Changes to a 74-residue minibinder for the target EspC

Target, EspC from Micromonosporaceae: MAGIADRLESAADEVTTVERGLAVHGASPGTFAADRYGGVPGRVGAQLHELWTTTLDSRSRDARDLSRRLAGLAADVRTTTRAYEETDDEAARRINRYAREA
Starting binder: SNSIINFIKASPADRMNYLQMFAILDEELEKAKEREERRKAGLPIDPEEEDAFTVEDYEEIKKTVKEKMKALAN

Folding the sequences together gives this model.
Amino acid sequence: MAGIADRLESAADEVTTVERGLAVHGASPGTFAADRYGGVPGRVGAQLHELWTTTLDSRSRDARDLSRRLAGLAADVRTTTRAYEETDDEAARRINRYAREA
Amino acid sequence: SNSIINFIKASPADRMNYLQMFAILDEELEKAKEREERRKAGLPIDPEEEDAFTVEDYEEIKKTVKEKMKALAN
């Protein structure tokens, strides 16, 4: 049970690392020639730059959302594990109580 | 671990944006080919398109887009 939570947190950290690495794929307006030309070439370049930027932003948001969900699952697993341990402790206390009455 | 990486790489939004980028480039490539044919035939060019990119220019930009997609996938 605890091992599953640790693996989920490790996976969340891996996703965060991937998200941080997205910055190296950024593009300036000049990448698609948007800043060197006016008219039709400049407008086409601006459209391409916006689509690329939207792509990176979307991937970043998905990675952050996934990392948050994995960390949340890890927290849920820990809570469930703690609840099982508390139930086992309560069962042990009841058995000991019964043994004293016998 | 591999399932998490595959989930990130398979984003549907990325595919739609890539399709839009290539649709824009393919449309502009066809226009550039038509301009080259008109110039060879001595026919007039739309004044708005007098300084538009050539076929070679758009093929180079298309190559750049493919290279960036490939780099992002790795």

The target is EspC, annotated as an excreted virulence factor linked to type VII secretion. Structures and binding effects alike are predicted by computer here; none is measured.

The site is mostly helical. One part is nonpolar, with V44, L48, L51, W52 and L56 on the target, and F32, A33, Y37 and P41 nearby. Another part mixes V15, V18, A63 and L66 with the charged residues E14, R59 and D62. In the starting model, binder helix 1 meets this mixed part through I8. Helix 2 lays Y18, M21, I24 and L25 along the nonpolar part, while D14 pairs with R59. Helix 3 adds V65, K68 and L72, and the loop before it places F53 against A33, Y37 and P41. Each trial below is compared with the template, the best design so far.

Trial 1. The changes are S11G and F53A, both in loops. S11 only grazes the target's D62, whereas F53 lies against A33, Y37 and P41. When you put S11G and F53A into the binder, predicted affinity for the target rises. A53 keeps Y37 and P41 but gives up A33, which the binder's I61 now covers, and D57 gains contact with Y37. Perhaps the smaller side chain lets neighbors share this surface, though the two changes are not separated. Both enter the template.

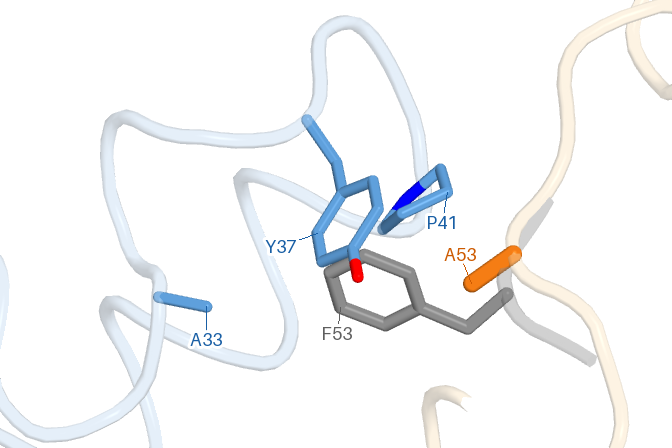
F53A near target residues A33, Y37 and P41, with the old side chain in gray, the new one in orange and the target in blue. Dashes in these pictures mark polar contacts in a single prediction; the description keeps to bonds found in a majority of the models.

Trial 2. The change is I8L, in helix 1, where I8 rests on the target's A63 and L66. Binding to the target after I8L: predicted unchanged, tentatively. L8 touches V18 and A63 instead, and the binder's I4 picks up A11. Leucine and isoleucine are equally nonpolar and alike in size, which probably explains the small effect. The template stays as it was.

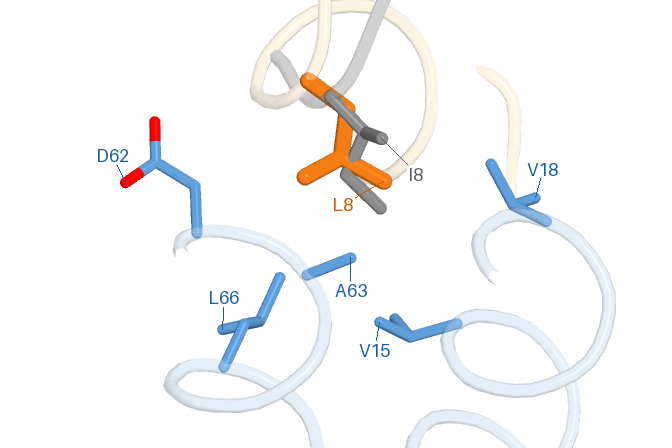
I8L beside target residues V15, V18, D62, A63 and L66.

Trial 3. I8L returns, now joined by Y58R in helix 3. I8 has the contacts just described, and Y58 lightly touches the target's P41 and V44. Once this variant is adopted, the binder is predicted to bind the target far more loosely. The model no longer places it with confidence, so there are no new contacts to read. I8L alone is neutral on this same template, so the loss follows the addition of Y58R. A likely reason is that arginine brings a positive charge to a nonpolar patch. The template is kept.

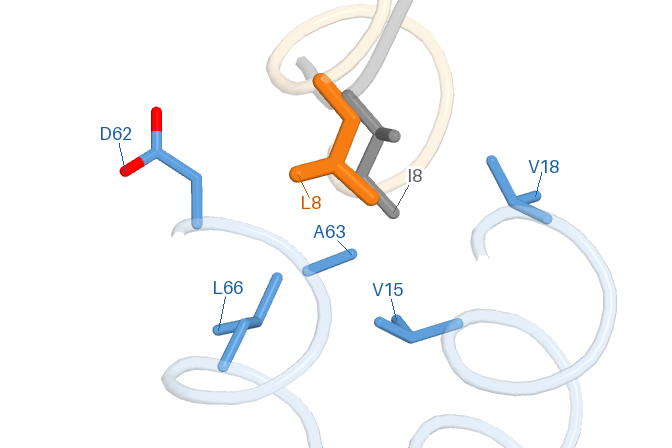
I8L, as carried in the double change with Y58R, near target residues V15, V18, D62, A63 and L66.

Trial 4. The changes are E28K, A53E and V65Q. E28 lies along the target's V44, A53 touches Y37 and P41, and V65 covers F32. When all three are applied, predicted contact with the target should weaken greatly. No reliable placement remains. Charged or polar groups now face largely nonpolar surface at 53 and 65, which may be the cause, but the trial cannot say which change matters most. The template does not move.

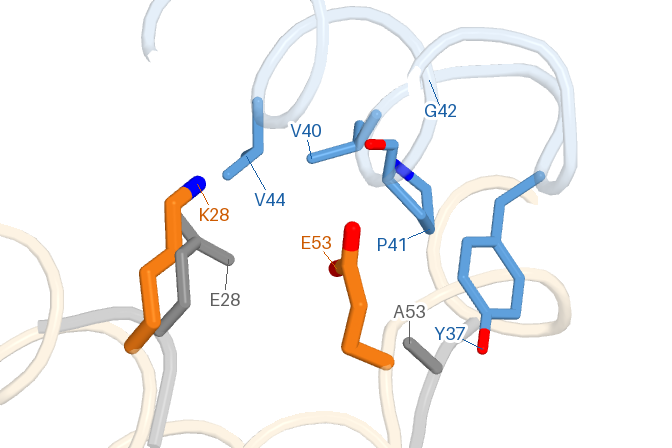
E28K and A53E near target residues Y37, V40, P41, G42 and V44, with the variant laid onto the earlier design's pose.

Trial 5. The changes are D14S, N17D and V65L. D14 forms a salt bridge with the target's R59 and also touches T55, N17 hydrogen-bonds to T55, and V65 covers F32. When you put these three into the binder, predicted affinity for the target falls sharply. The variant has no trustworthy pose. Serine cannot keep the salt bridge, but with three changes made together the cause stays open. The template is unchanged.

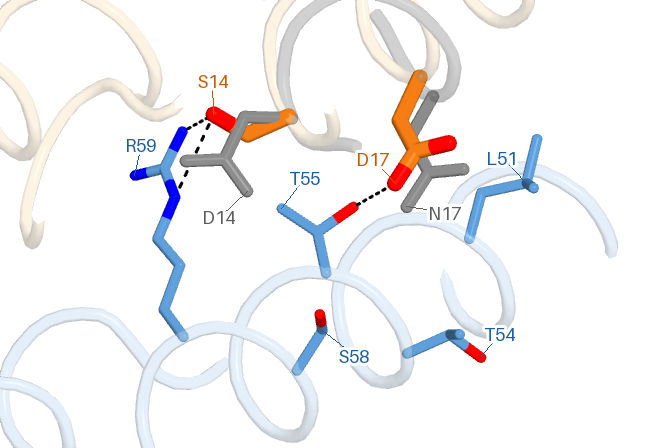
D14S and N17D near target residues L51, T54, T55, S58 and R59.

Trial 6. The changes are M21F in helix 2 and Y58M in helix 3. M21 sits among the target's F32, L48 and L51, while Y58 makes only light contact with P41 and V44. Binding to the target after M21F and Y58M: predicted to be strongly reduced. The model loses its grip on the pose. Phenylalanine is bulkier and more rigid than methionine and may not fit this spot, though Y58M could share the blame. The template stands.

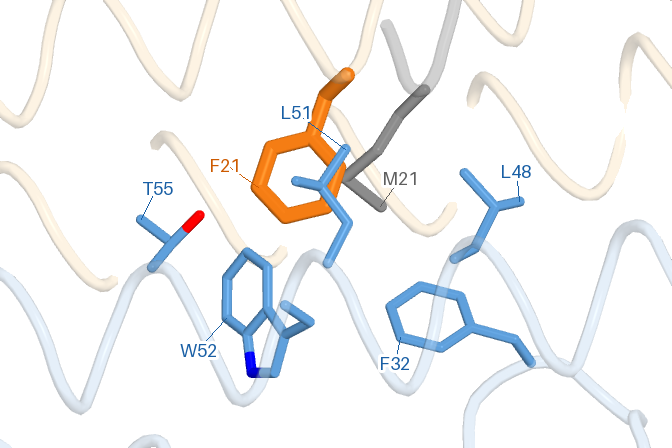
M21F near target residues F32, L48, L51, W52 and T55.

Trial 7. The single change is A52G, in the loop before helix 3. A52 just brushes the target's P41. Once A52G is adopted, the binder is predicted to bind the target more tightly. G52 touches P41 as lightly as before. The gains lie elsewhere: I24 reaches Q47, Y58 settles on P41, and the K68 side chain hydrogen-bonds to the backbone of G26. Glycine's greater flexibility may let the loop adjust, but the local contacts do not show this. G52 joins the template.

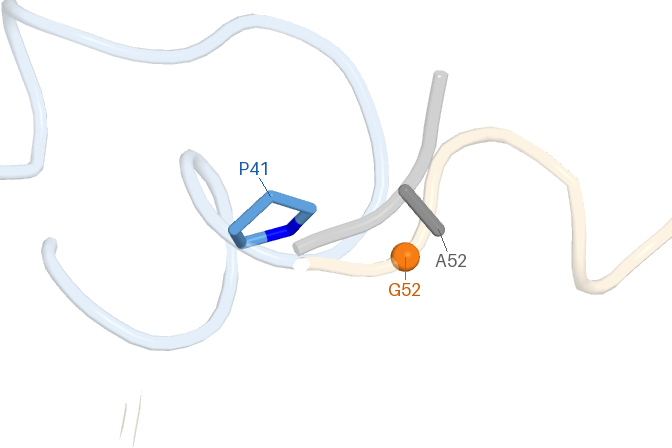
A52G beside target residue P41.

Trial 8. The changes are A10P, V65A and L72Q. A10 skims the target's R59, V65 covers F32, and L72 is buried against H25, W52, L56 and R59. When these are applied, predicted contact with the target should weaken greatly. No dependable pose results. Glutamine puts a polar group where leucine met W52 and L56, a plausible reason, but the other two changes cannot be excluded. The template remains.

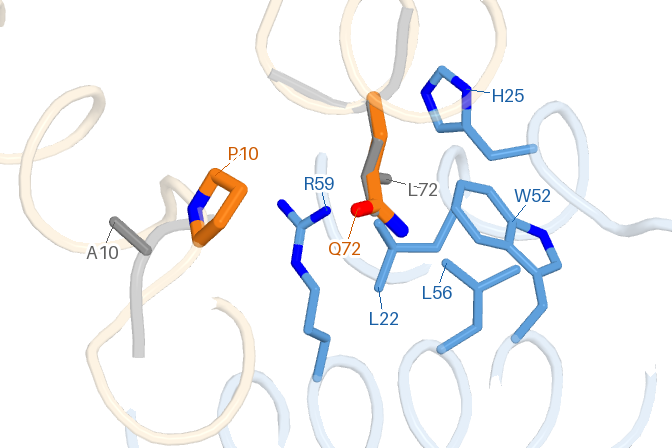
A10P and L72Q near target residues L22, H25, W52, L56 and R59.

Trial 9. The changes are Q20M, L25F and D51I. Q20 touches the target's L51, L25 touches L48, and the D51 side chain hydrogen-bonds to the backbone of V40. When you put these into the binder, predicted affinity for the target falls sharply. The model offers no pose worth interpreting. Isoleucine cannot make the hydrogen bond that D51 makes, yet nothing here isolates that loss from the other two changes. The template is retained.

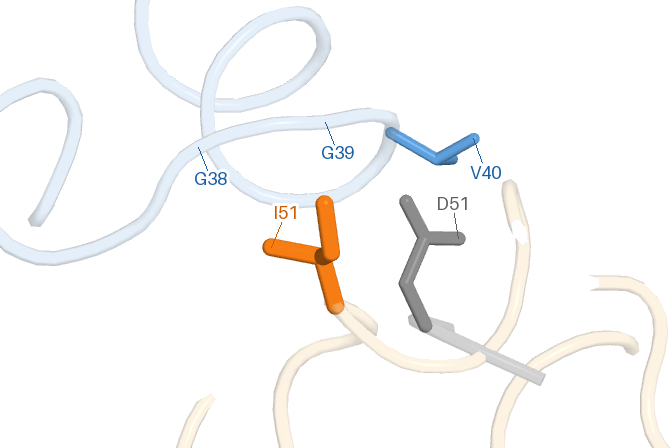
D51I near target residues G38, G39 and V40.

Trial 10. The changes are I8K in helix 1 and D57F at the start of helix 3. I8 touches the target's A63 and makes a backbone hydrogen bond to R59. D57 lies against Y37 and hydrogen-bonds to it. Binding to the target after I8K and D57F: predicted improved, tentatively. K8 keeps the backbone hydrogen bond and moves onto V18, while F57 spreads over A33, Y37 and P41. An aromatic ring suits that nonpolar surface, a likely reason for the gain, though the pair is not split. Both enter the template.

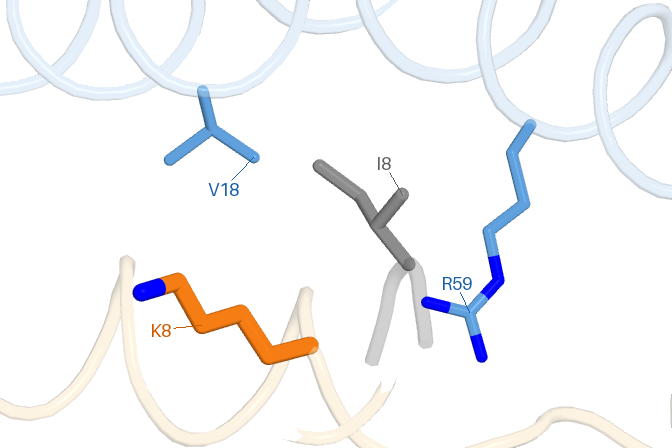
I8K near target residues V18 and R59, with the old binder laid onto the new pose.

Trial 11. The changes are D14A, E48D and M69I. D14 holds its salt bridge to the target's R59, E48 has no steady contact, and M69 only grazes W52. Once they are adopted, the binder is predicted to bind the target more tightly. A14 still touches R59, Y18 now hydrogen-bonds to R59, and I69 rests firmly on W52. D48 remains without steady contact. The added nonpolar contact at 69 may help, but the share of each change is unknown. The D14 salt bridge, at least, is not indispensable in the model. All three are carried forward.

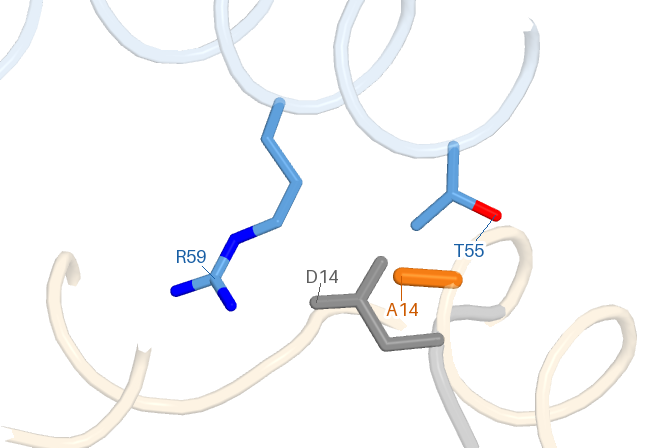
D14A near target residues T55 and R59.

Trial 12. The changes are I4A in helix 1 and F22L in helix 2. I4 lies against the target's A11, E14 and V15, and F22 has no steady contact. When these are applied, predicted contact with the target should weaken. A4 has no steady contact, and F7 loses its backbone hydrogen bond to R59 and its hold on A63. Alanine's short side chain may leave a gap, but F22L could contribute too. The template is not replaced.

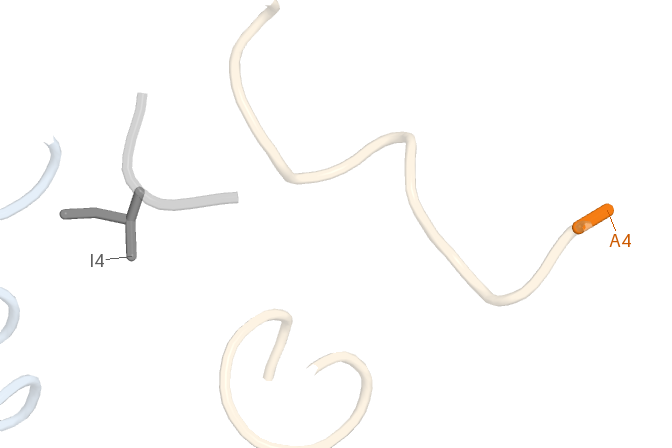
I4A with the old binder laid onto the new pose, where no target residue is close enough to be drawn.

Trial 13. I4A returns, this time with S3V and A10S. S3 touches the target's L66 and L70, I4 has the contacts just given, and A10 skims R59. When you put these three into the binder, predicted affinity for the target rises. A4 now touches E14, V3 lies lightly near V15, L66 and L70, and S10 still skims R59. S1 gains hydrogen bonds to E14 through both its backbone and its side chain, a possible source of the gain, although several contacts to R59 disappear. I4A is therefore tolerated in this company. All three join the template.

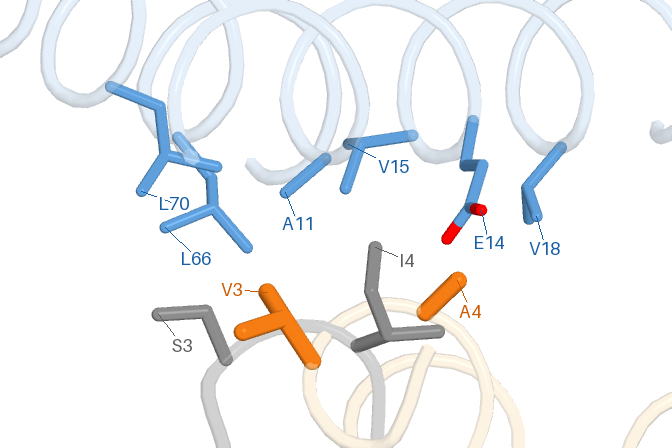
S3V and I4A near target residues A11, E14, V15, V18, L66 and L70.

Trial 14. The changes are S1Q and F7W. S1 makes those two kinds of hydrogen bond to the target's E14. F7 nestles among V18, R59, D62, A63 and L66 and makes a backbone hydrogen bond to R59. Binding to the target after S1Q and F7W: predicted reduced, tentatively. Q1 loses E14, and W7 keeps the backbone hydrogen bond but touches only A63. Tryptophan is probably too large for the place phenylalanine fills, though S1Q may add to the loss. The template holds.

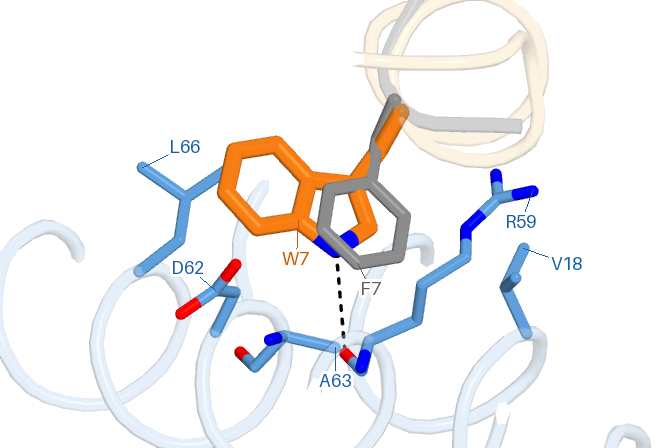
F7W near target residues V18, R59, D62, A63 and L66.

Trial 15. The changes are K8R and D51Y. K8 lies on the target's V18. D51 touches G39, and its side chain hydrogen-bonds to the backbone of V40. Once they are adopted, the binder is predicted to bind the target about as before. R8 stays on V18 and adds a backbone hydrogen bond to R59, while Y51 gives up its predecessor's contacts for Y37. These gains and losses may cancel out. The template does not change.

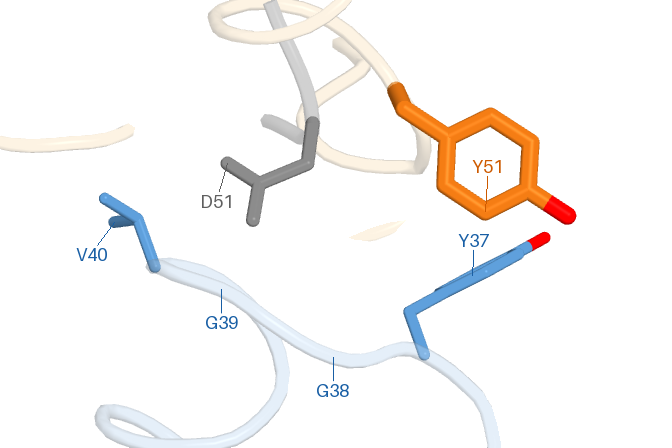
D51Y near target residues Y37, G38, G39 and V40.

Trial 16. The changes are N17H, Y18L and L72A. N17 hydrogen-bonds to the target's T55, Y18 covers W52 and T55, and L72 is set among H25, W52 and L56. When these are applied, predicted contact with the target should weaken greatly. H17 touches T54 instead of bonding to T55, L18 keeps both of its neighbors, and A72 no longer reaches L56. Less nonpolar surface at 72 is a likely contributor, but the three changes are not separated. The template stays.

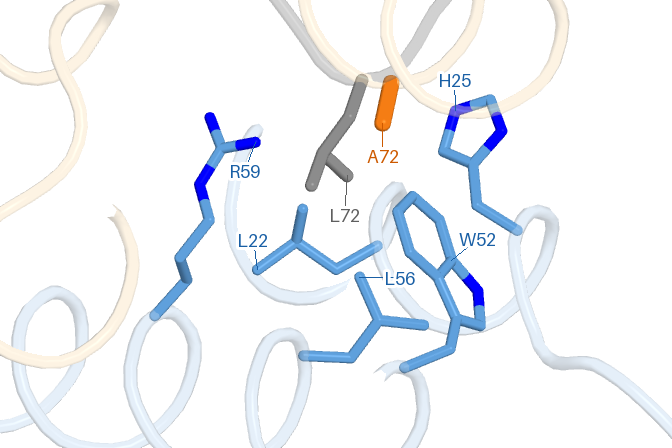
L72A near target residues L22, H25, W52, L56 and R59.

Trial 17. The changes are G11Q and M21F. G11 barely meets the target's R59, while M21 fits among F32, L48, L51 and W52. When you put them into the binder, predicted affinity for the target falls sharply. Again the model finds no confident placement. The bulk and stiffness of phenylalanine at 21 are a reasonable suspicion, though G11Q is not ruled out. The template is kept.

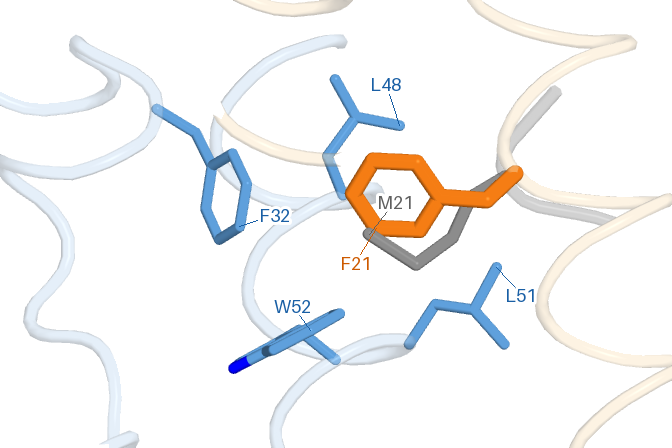
M21F near target residues F32, L48, L51 and W52.

The best design overall is the template set in trial 13, predicted to bind far more tightly than the starting binder.

Final binder: SNVAINFKKSGPAARMNYLQMFAILDEELEKAKEREERRKAGLPIDPDEEDGATVEFYEEIKKTVKEKIKALAN

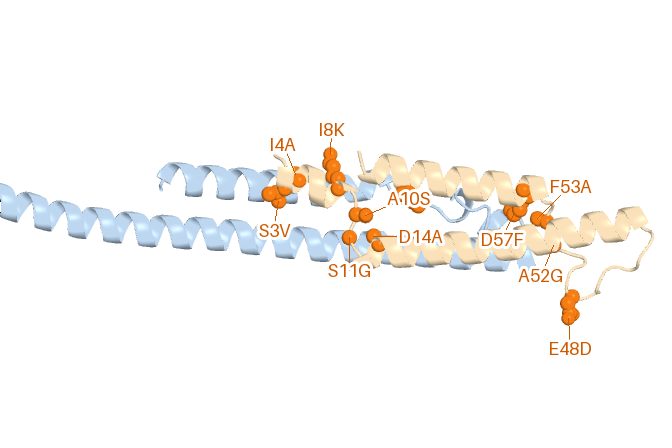
The whole final complex, with the target in pale blue, the binder in pale orange and the side chains that differ from the start as orange spheres.

What this target wants, by these predictions, is a nonpolar face with a few well-placed polar contacts. The center is M21, L25, I69 and L72, facing the target's L48, L51, W52 and L56. Medium-sized, nonpolar side chains are favored there. M21F appears in two failed pairs, and both polar and shortened replacements of L72 appear in failed sets, so these two positions are best left alone. V65, over F32, is also best kept: glutamine, leucine and alanine all fail there, though always in company.

Near A33, Y37 and P41, the predictions favor an aromatic F57 beside small residues at 52 and 53. Of these, only A52G is tested alone. Y58 should not become arginine.

At the mixed part of the site, F7 fills its place well, and tryptophan looks too large. Position 8 is forgiving: leucine alone is neutral, and lysine and arginine both appear in designs that hold or gain. S1 is worth keeping for its hydrogen bonds to E14, as is N17 for its bond to T55, though neither is tested alone. The K68 side chain, which hydrogen-bonds to the backbone of H25 and G26, is never varied and is sensibly kept. D51 bonds to the backbone of V40, but tyrosine is tolerated there alongside K8R. A salt bridge from position 14 to R59 is not required.

Above all, avoid placing charge or extra bulk against the nonpolar surface, and test changes singly where the sets above leave the cause open.